Interviewer: The target is a Peptidase M15C domain-containing protein, with this sequence: MGTWDKVTDERIATLDKRVQPFATRFINRVYTELGFTLRVTQGRRNIAEQNGFYAQGRTKPGKIITNAKGGYSYHNFGLALDVVVIKNGQADWTVLNKDIVRIAKEEGFEWGGDWKSFKDYPHFQMTFGQSLEQLRLQAGIK

The starting minibinder is: MELIITEEIYEKIKKEFLKQFNPEHDKKFPPILWNLFKKYYGTDDPDLFSDKYKIVREALYEELKKR

Folding the sequences together gives this model.
Amino acid sequence: MGTWDKVTDERIATLDKRVQPFATRFINRVYTELGFTLRVTQGRRNIAEQNGFYAQGRTKPGKIITNAKGGYSYHNFGLALDVVVIKNGQADWTVLNKDIVRIAKEEGFEWGGDWKSFKDYPHFQMTFGQSLEQLRLQAGIK
Amino acid sequence: MELIITEEIYEKIKKEFLKQFNPEHDKKFPPILWNLFKKYYGTDDPDLFSDKYKIVREALYEELKKR
Repeated sequence: MGTWDKVTDERIATLDKRVQPFATRFINRVYTELGFTLRVTQGRRNIAEQNGFYAQGRTKPGKIITNAKGGYSYHNFGLALDVVVIKNGQADWTVLNKDIVRIAKEEGFEWGGDWKSFKDYPHFQMTFGQSLEQLRLQAGIK
Repeated sequence: MELIITEEIYEKIKKEFLKQFNPEHDKKFPPILWNLFKKYYGTDDPDLFSDKYKIVREALYEELKKR
């Protein structure tokens, strides 16, 4: 089952298989119930990509901008996605409408805008009760 | 494309971000940062910059924590 947007469909396909149907429903419910078009801007971020950012300012040129190695984001495990509203063909970077957030929560997602610190307003995740430490251990990452 | 976060560009973004950002209006974080990406990289296309955005967001929050 697809969404309004082929790029979004492709990014949903990178997620954990258990998450994919809920992500698709989330996007489609926001479309049909609210009239908003959500673009998934990041699905799975592979560990090599994260380690590439970690290398900046260490083994690659540039400023050190992260101390996080791969495996320190739920995106690395396909358990998170970021979204943005597309309005008149352009991204709307304002914080998501509360009804969008409600629909995401009804589908089982946690919202990064609810965090006490380091809020991440475009971010949604479905962790199935697993911590990043547990996920790293299962993947053999330290 | 060579989308490297150089020290020069990061420091300019950080300086301008900290001038504009008010922690009491934390919902302004995304639009301020994306406008700065557009200023310094010529685009705010999320398909090109979402990973850069997330990394710079983390660095800026670490900087805000020091204050």

Designer: All structures and binding outcomes here are computed predictions, not experimental measurements.

Interviewer: So if I introduce W34Y into the binder, does binding go down?

Designer: No, predicted binding goes up, and this becomes the baseline. Tyrosine in helix 2 rests against target Trp93, as tryptophan does. The smaller ring may let the binder settle differently, since its Pro46 now reaches target Val84 and its Ser50 gains a hydrogen bond to target Gln42.

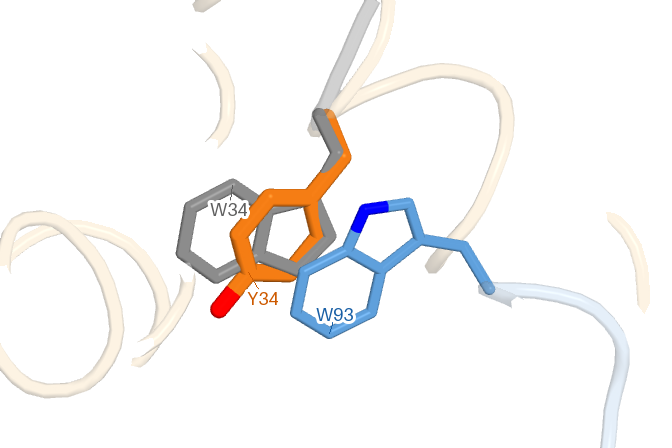
W34Y beside target Trp93, with the old side chain gray, the new one orange and the target blue. Dashes in these pictures mark polar contacts in a single prediction; the text counts only contacts that most of the models share.

Interviewer: If I5Q, D51G and K54E were made, would binding suffer?

Designer: Yes, severely in the prediction, so the baseline stays. No reliable bound arrangement emerges. Binder Lys54, in helix 3, normally forms salt bridges with target Asp82 and Asp120 and hydrogen bonds with His75 and His123. Glutamate would plausibly be repelled there, though the other substitutions may contribute.

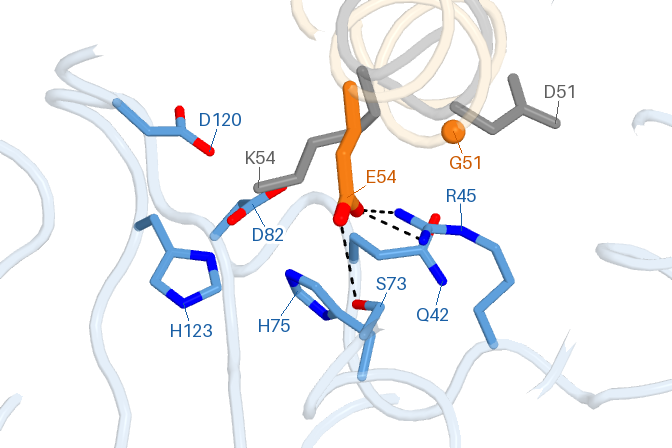
K54E and D51G, with target Arg45, His75, Asp82, Asp120 and His123.

Interviewer: If K27Y and Y34F went in, would the complex be more or less stable?

Designer: About equally stable, as modelled, and neither is kept. In helix 2, position 27 still touches target Val95 and Tyr121, and position 34 still meets target Trp93. That suggests the hydroxyl of binder Tyr34 is dispensable.

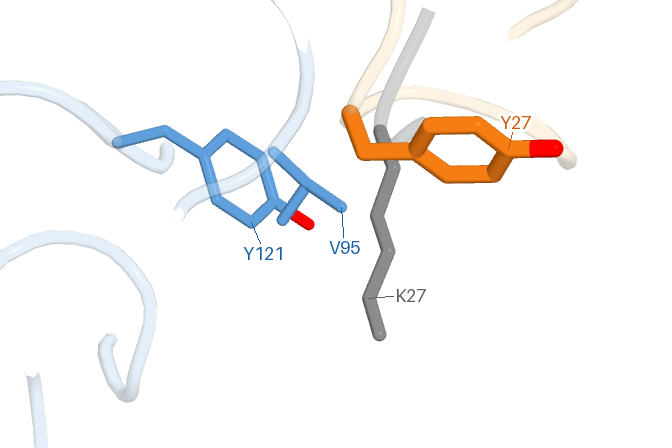
K27Y with target Val95 and Tyr121.

Interviewer: Does P31V make this a better binder?

Designer: Yes, it is predicted to, and it joins the baseline. Valine preserves proline's contact with target Trp93 and adds neighbouring Thr94. That wider fit may help, as may removing a proline from helix 2, since proline cannot donate a backbone hydrogen bond.

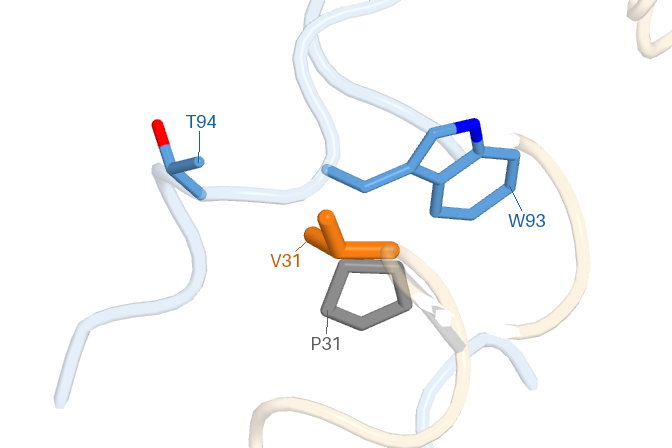
P31V with target Trp93 and Thr94.

Interviewer: If I introduce K27E, P30I and Y61K, does binding go down?

Designer: No, computed binding goes up, and all three carry forward. Binder Glu27 touches target Val95 as well as Tyr121. Position 30 stays against target Trp93 while trading Tyr121 for Pro122. In helix 3, Lys61 retains target Phe118 but loses Lys119. Binder Phe49 also meets target Trp93, so improved nonpolar packing is plausible, but no single substitution can take the credit.

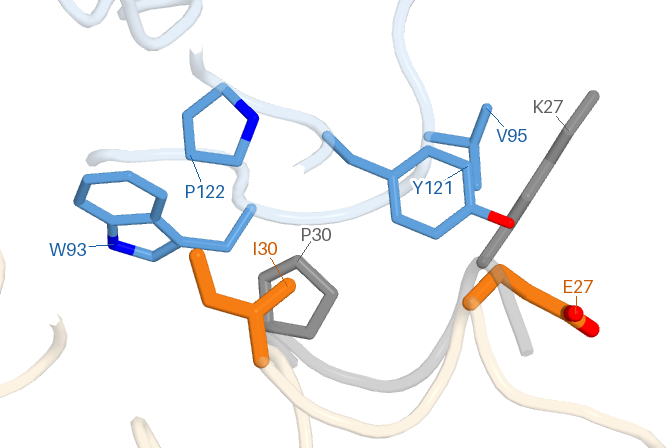
P30I and K27E with target Trp93, Val95, Tyr121 and Pro122.

Interviewer: Would binding suffer with I5M, I30N and K61E?

Designer: Yes, predicted binding falls sharply, with no dependable placement on the target, so they are dropped. In the baseline, the binder's loop residue Ile5 touches target Ile65, its Ile30 meets target Trp93 and Pro122, and its Lys61 meets target Phe118. Disturbing those contacts could matter, but this trial cannot separate them.

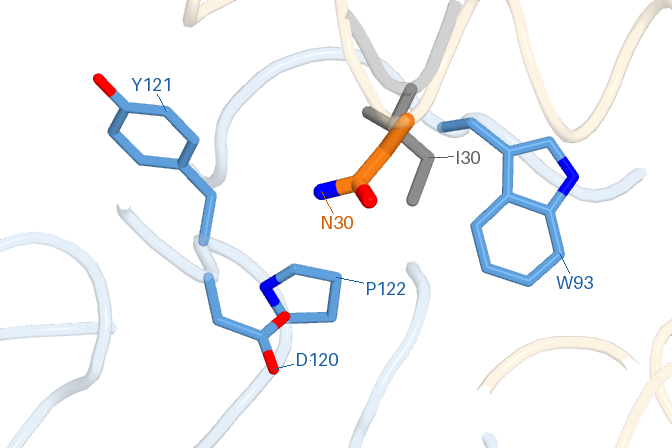
I30N with target Trp93, Asp120, Tyr121 and Pro122.

Interviewer: With I9L, would the complex be more or less stable?

Designer: Less stable, by prediction, so Ile9 stays. Neither side chain at this helix 1 position consistently touches the target. Binder Ser50 loses a backbone hydrogen bond to target Gln42, but the contacts offer no direct explanation.

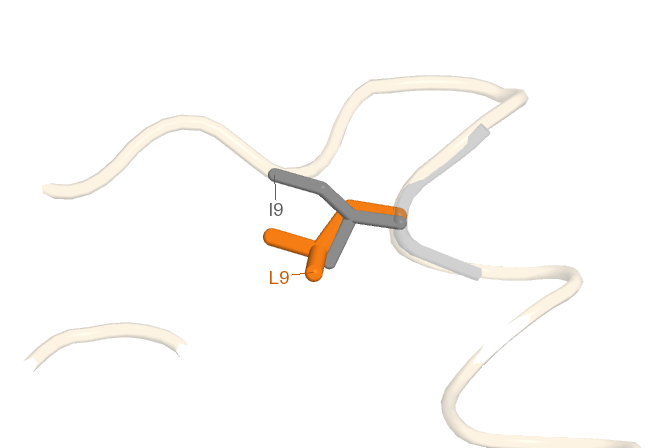
I9L, with no target residue near enough to draw.

Interviewer: Do D51E, K52F and Y53R make a better binder?

Designer: Yes, in the prediction, and these helix 3 substitutions enter the baseline. Binder Tyr53 hydrogen-bonds to target Asp120, whereas arginine forms salt bridges with both Asp82 and Asp120, still touching Pro122. Binder Glu51 keeps the bridge to target Arg45 and adds a hydrogen bond to Gln42. Position 52 loses its glancing contact with target Phe53. Extra positive charge at the acidic site is an attractive explanation, though not an isolated one.

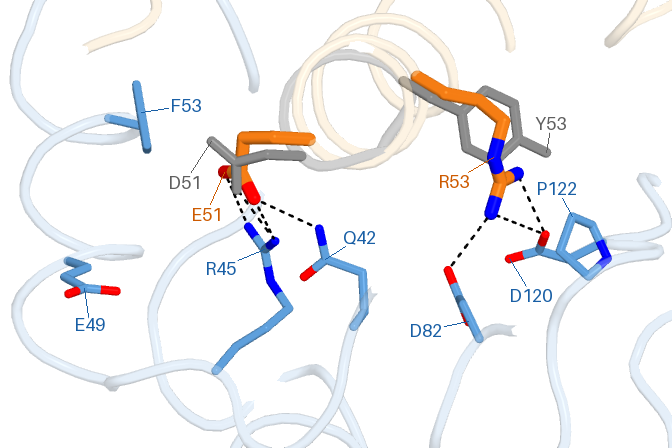
Y53R and D51E with target Gln42, Arg45, Asp82, Asp120 and Pro122.

Interviewer: So if I introduce F29A, R57K and L60D, does binding go down?

Designer: Yes, it is predicted to drop steeply, leaving no convincing complex, and the baseline stands. Binder Phe29 and Arg57 normally lie against target Phe118, which binder Leu60 just grazes. Arg57 also pairs with target Asp120 and hydrogen-bonds to the backbone of Phe118 and Lys119. Lysine may not reproduce that network, while the other substitutions remove nonpolar bulk.

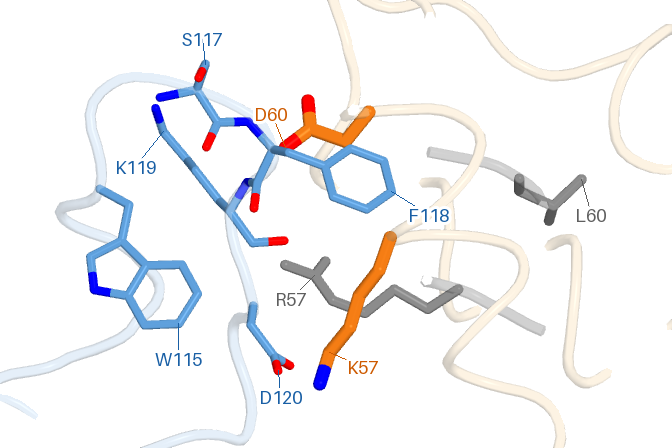
R57K and L60D, overlaid on the earlier design's pose, with target Phe118, Lys119 and Asp120.

Interviewer: If Y10F, Y34H and D47Y were made, would binding suffer?

Designer: Yes, modelled binding suffers greatly, and none is kept. Binder Asp47, in helix 3, forms salt bridges with target Arg11 and Arg39. Tyrosine spreads across more of the target and hydrogen-bonds to Arg39, but sacrifices the charge pairing, which may be the cost. Binder His34 still touches target Trp93 and position 10 has no lasting contact either way, though both could contribute.

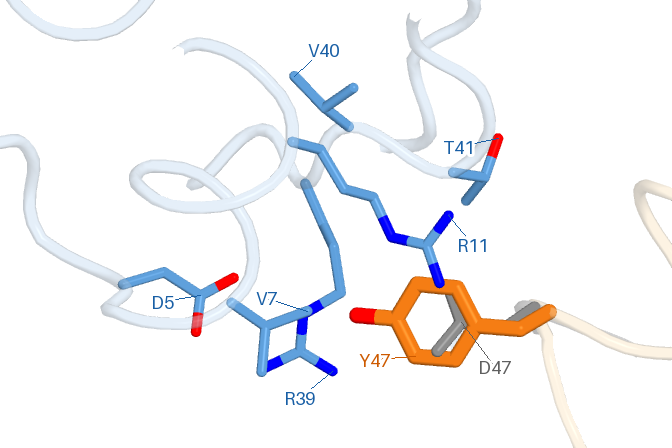
D47Y with target Val7, Arg11, Arg39 and Thr41.

Interviewer: If V31L went in, would the complex be more or less stable?

Designer: Less stable, as computed, so valine remains. Leucine touches target Trp93 instead of Thr94, while binder Asp26 and Glu27 lose their packing against target Tyr121 and Val95, respectively. The longer side chain may nudge helix 2 out of place.

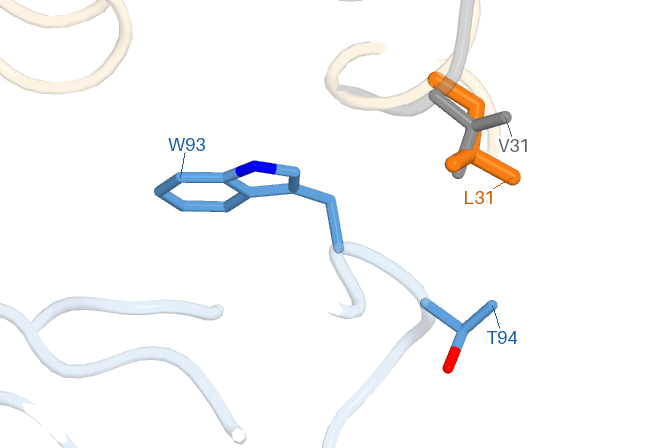
V31L with target Trp93 and Thr94.

Interviewer: Do E7W and R53K improve the binder?

Designer: No, the predicted binder is far worse, and both are discarded. In helix 1, position 7 moves from target Lys63 to Ile65, which binder Ile5 stops touching. Binder Lys53 keeps the bridges to target Asp82 and Asp120 but loses Pro122. Arginine's shape may matter beyond its charge, or the tryptophan may be disruptive.

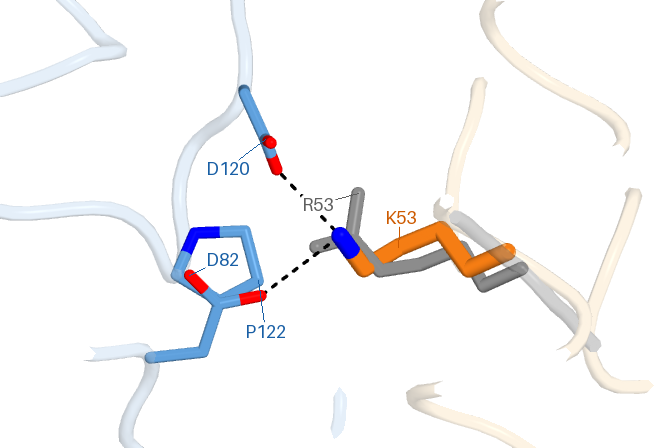
R53K with target Asp82, Asp120 and Pro122.

Interviewer: If I introduce F49H, does binding go down?

Designer: Yes, predicted binding drops a long way, so Phe49 stays. Either ring reaches from helix 3 to target Trp93, but histidine is smaller and more polar, probably a poorer partner for that broad aromatic surface. Binder Arg57 also loses its salt bridge to target Asp120.

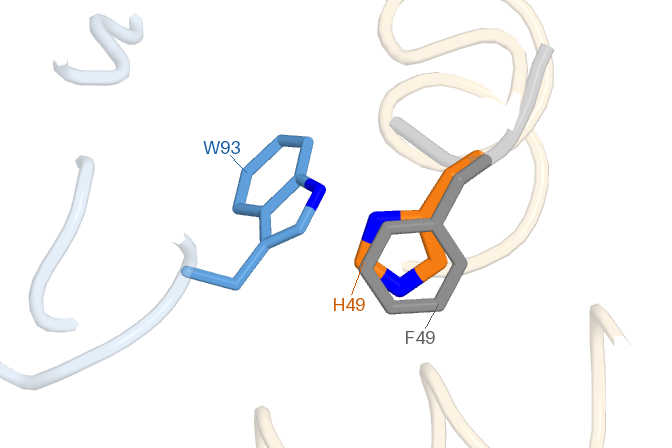
F49H with target Trp93.

Interviewer: Would binding suffer with Y10Q?

Designer: Yes, it is expected to, and tyrosine is retained. Binder Tyr10 has no persistent target contact in this comparison. Glutamine touches target Ile65 and hydrogen-bonds to its backbone, but binder Ile5 loses its contact there. The new bond may not repay the lost nonpolar packing.

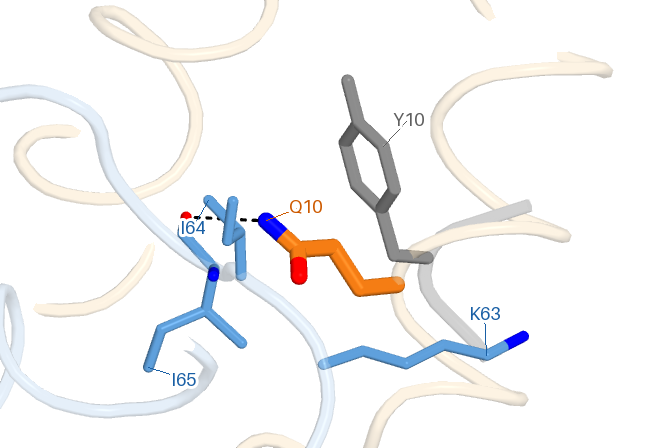
Y10Q with target Lys63, Ile64 and Ile65.

Interviewer: With I30E and K61L, would the complex be more or less stable?

Designer: More stable in the prediction, making this the baseline. Binder Glu30 keeps isoleucine's contacts with target Trp93 and Pro122, despite sitting near the like charge of Asp120. Binder Leu61 replaces lysine against target Phe118, where a nonpolar side chain may fit better. The contacts alone don't settle the reason.

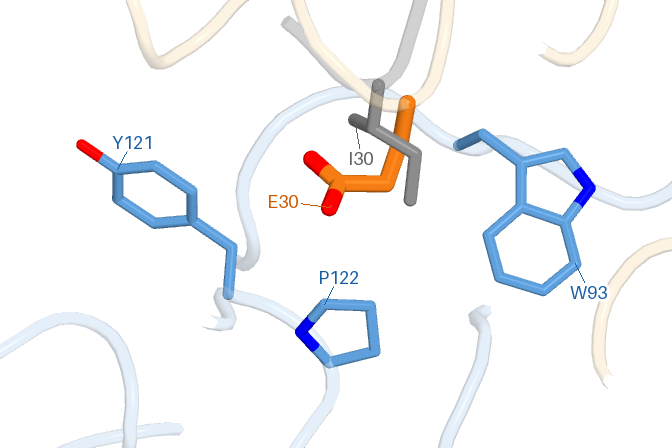
I30E with target Trp93, Tyr121 and Pro122.

Interviewer: Does D26F make this a better binder?

Designer: No, predicted binding is about the same, so Asp26 stays. This helix 2 position gives up a hydrogen bond and packing with target Tyr121 for contact with Phe118 and Lys119, apparently an even exchange.

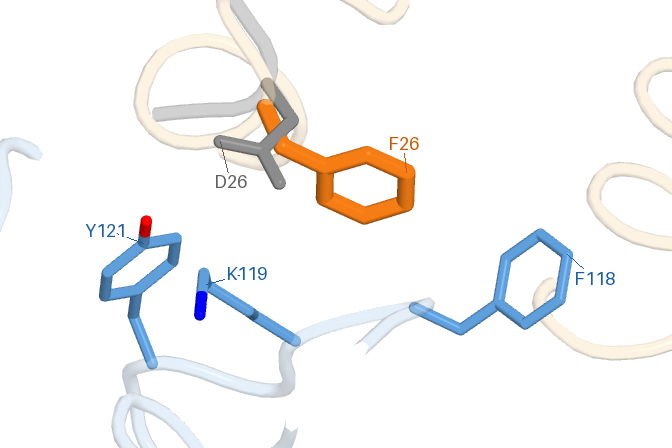
D26F with target Phe118, Lys119 and Tyr121.

Interviewer: Which design comes out best overall?

Designer: The one carrying K27E, P30E, P31V, W34Y, D51E, K52F, Y53R and Y61L. It is predicted to bind far better than the start, with a confidently modelled interface.

Its sequence is: MELIITEEIYEKIKKEFLKQFNPEHDEKFEVILYNLFKKYYGTDDPDLFSEFRKIVREALLEELKKR

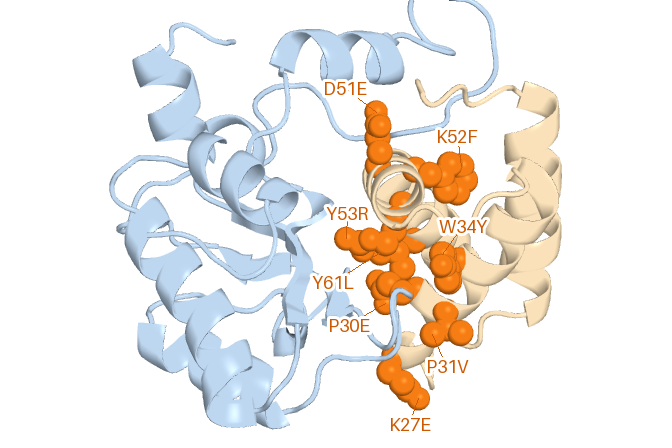
The final complex, with the target pale blue, the binder pale orange and side chains that differ from the start as orange spheres.

Interviewer: What does this target want from a binder?

Designer: The predictions favor matched charges along helix 3. Binder Arg53 and Lys54 pair with target Asp82 and Asp120, binder Arg57 engages Asp120 and the nearby target backbone, and binder Asp47 faces target Arg11 and Arg39. Between them, the binder's small, polar Ser50 hydrogen-bonds to target Thr41 and Gln42.

Around those charges, they favor well-fitted packing. Target Trp93 takes the binder's Phe49, a compact valine at 31, and tyrosine or perhaps phenylalanine at 34. Binder Leu61 covers target Phe118, while binder Ile5 and Ile55 meet target Ile65. Binder positions 26, 27 and 30 appear to accept more varied chemistry.

The predictions argue against histidine at 49, leucine at 9 or 31, and glutamine at 10. With less certainty, because the substitutions come in groups, they also discourage reversing the charge at 54, removing it at 47, or exchanging arginine for lysine at 53 or 57.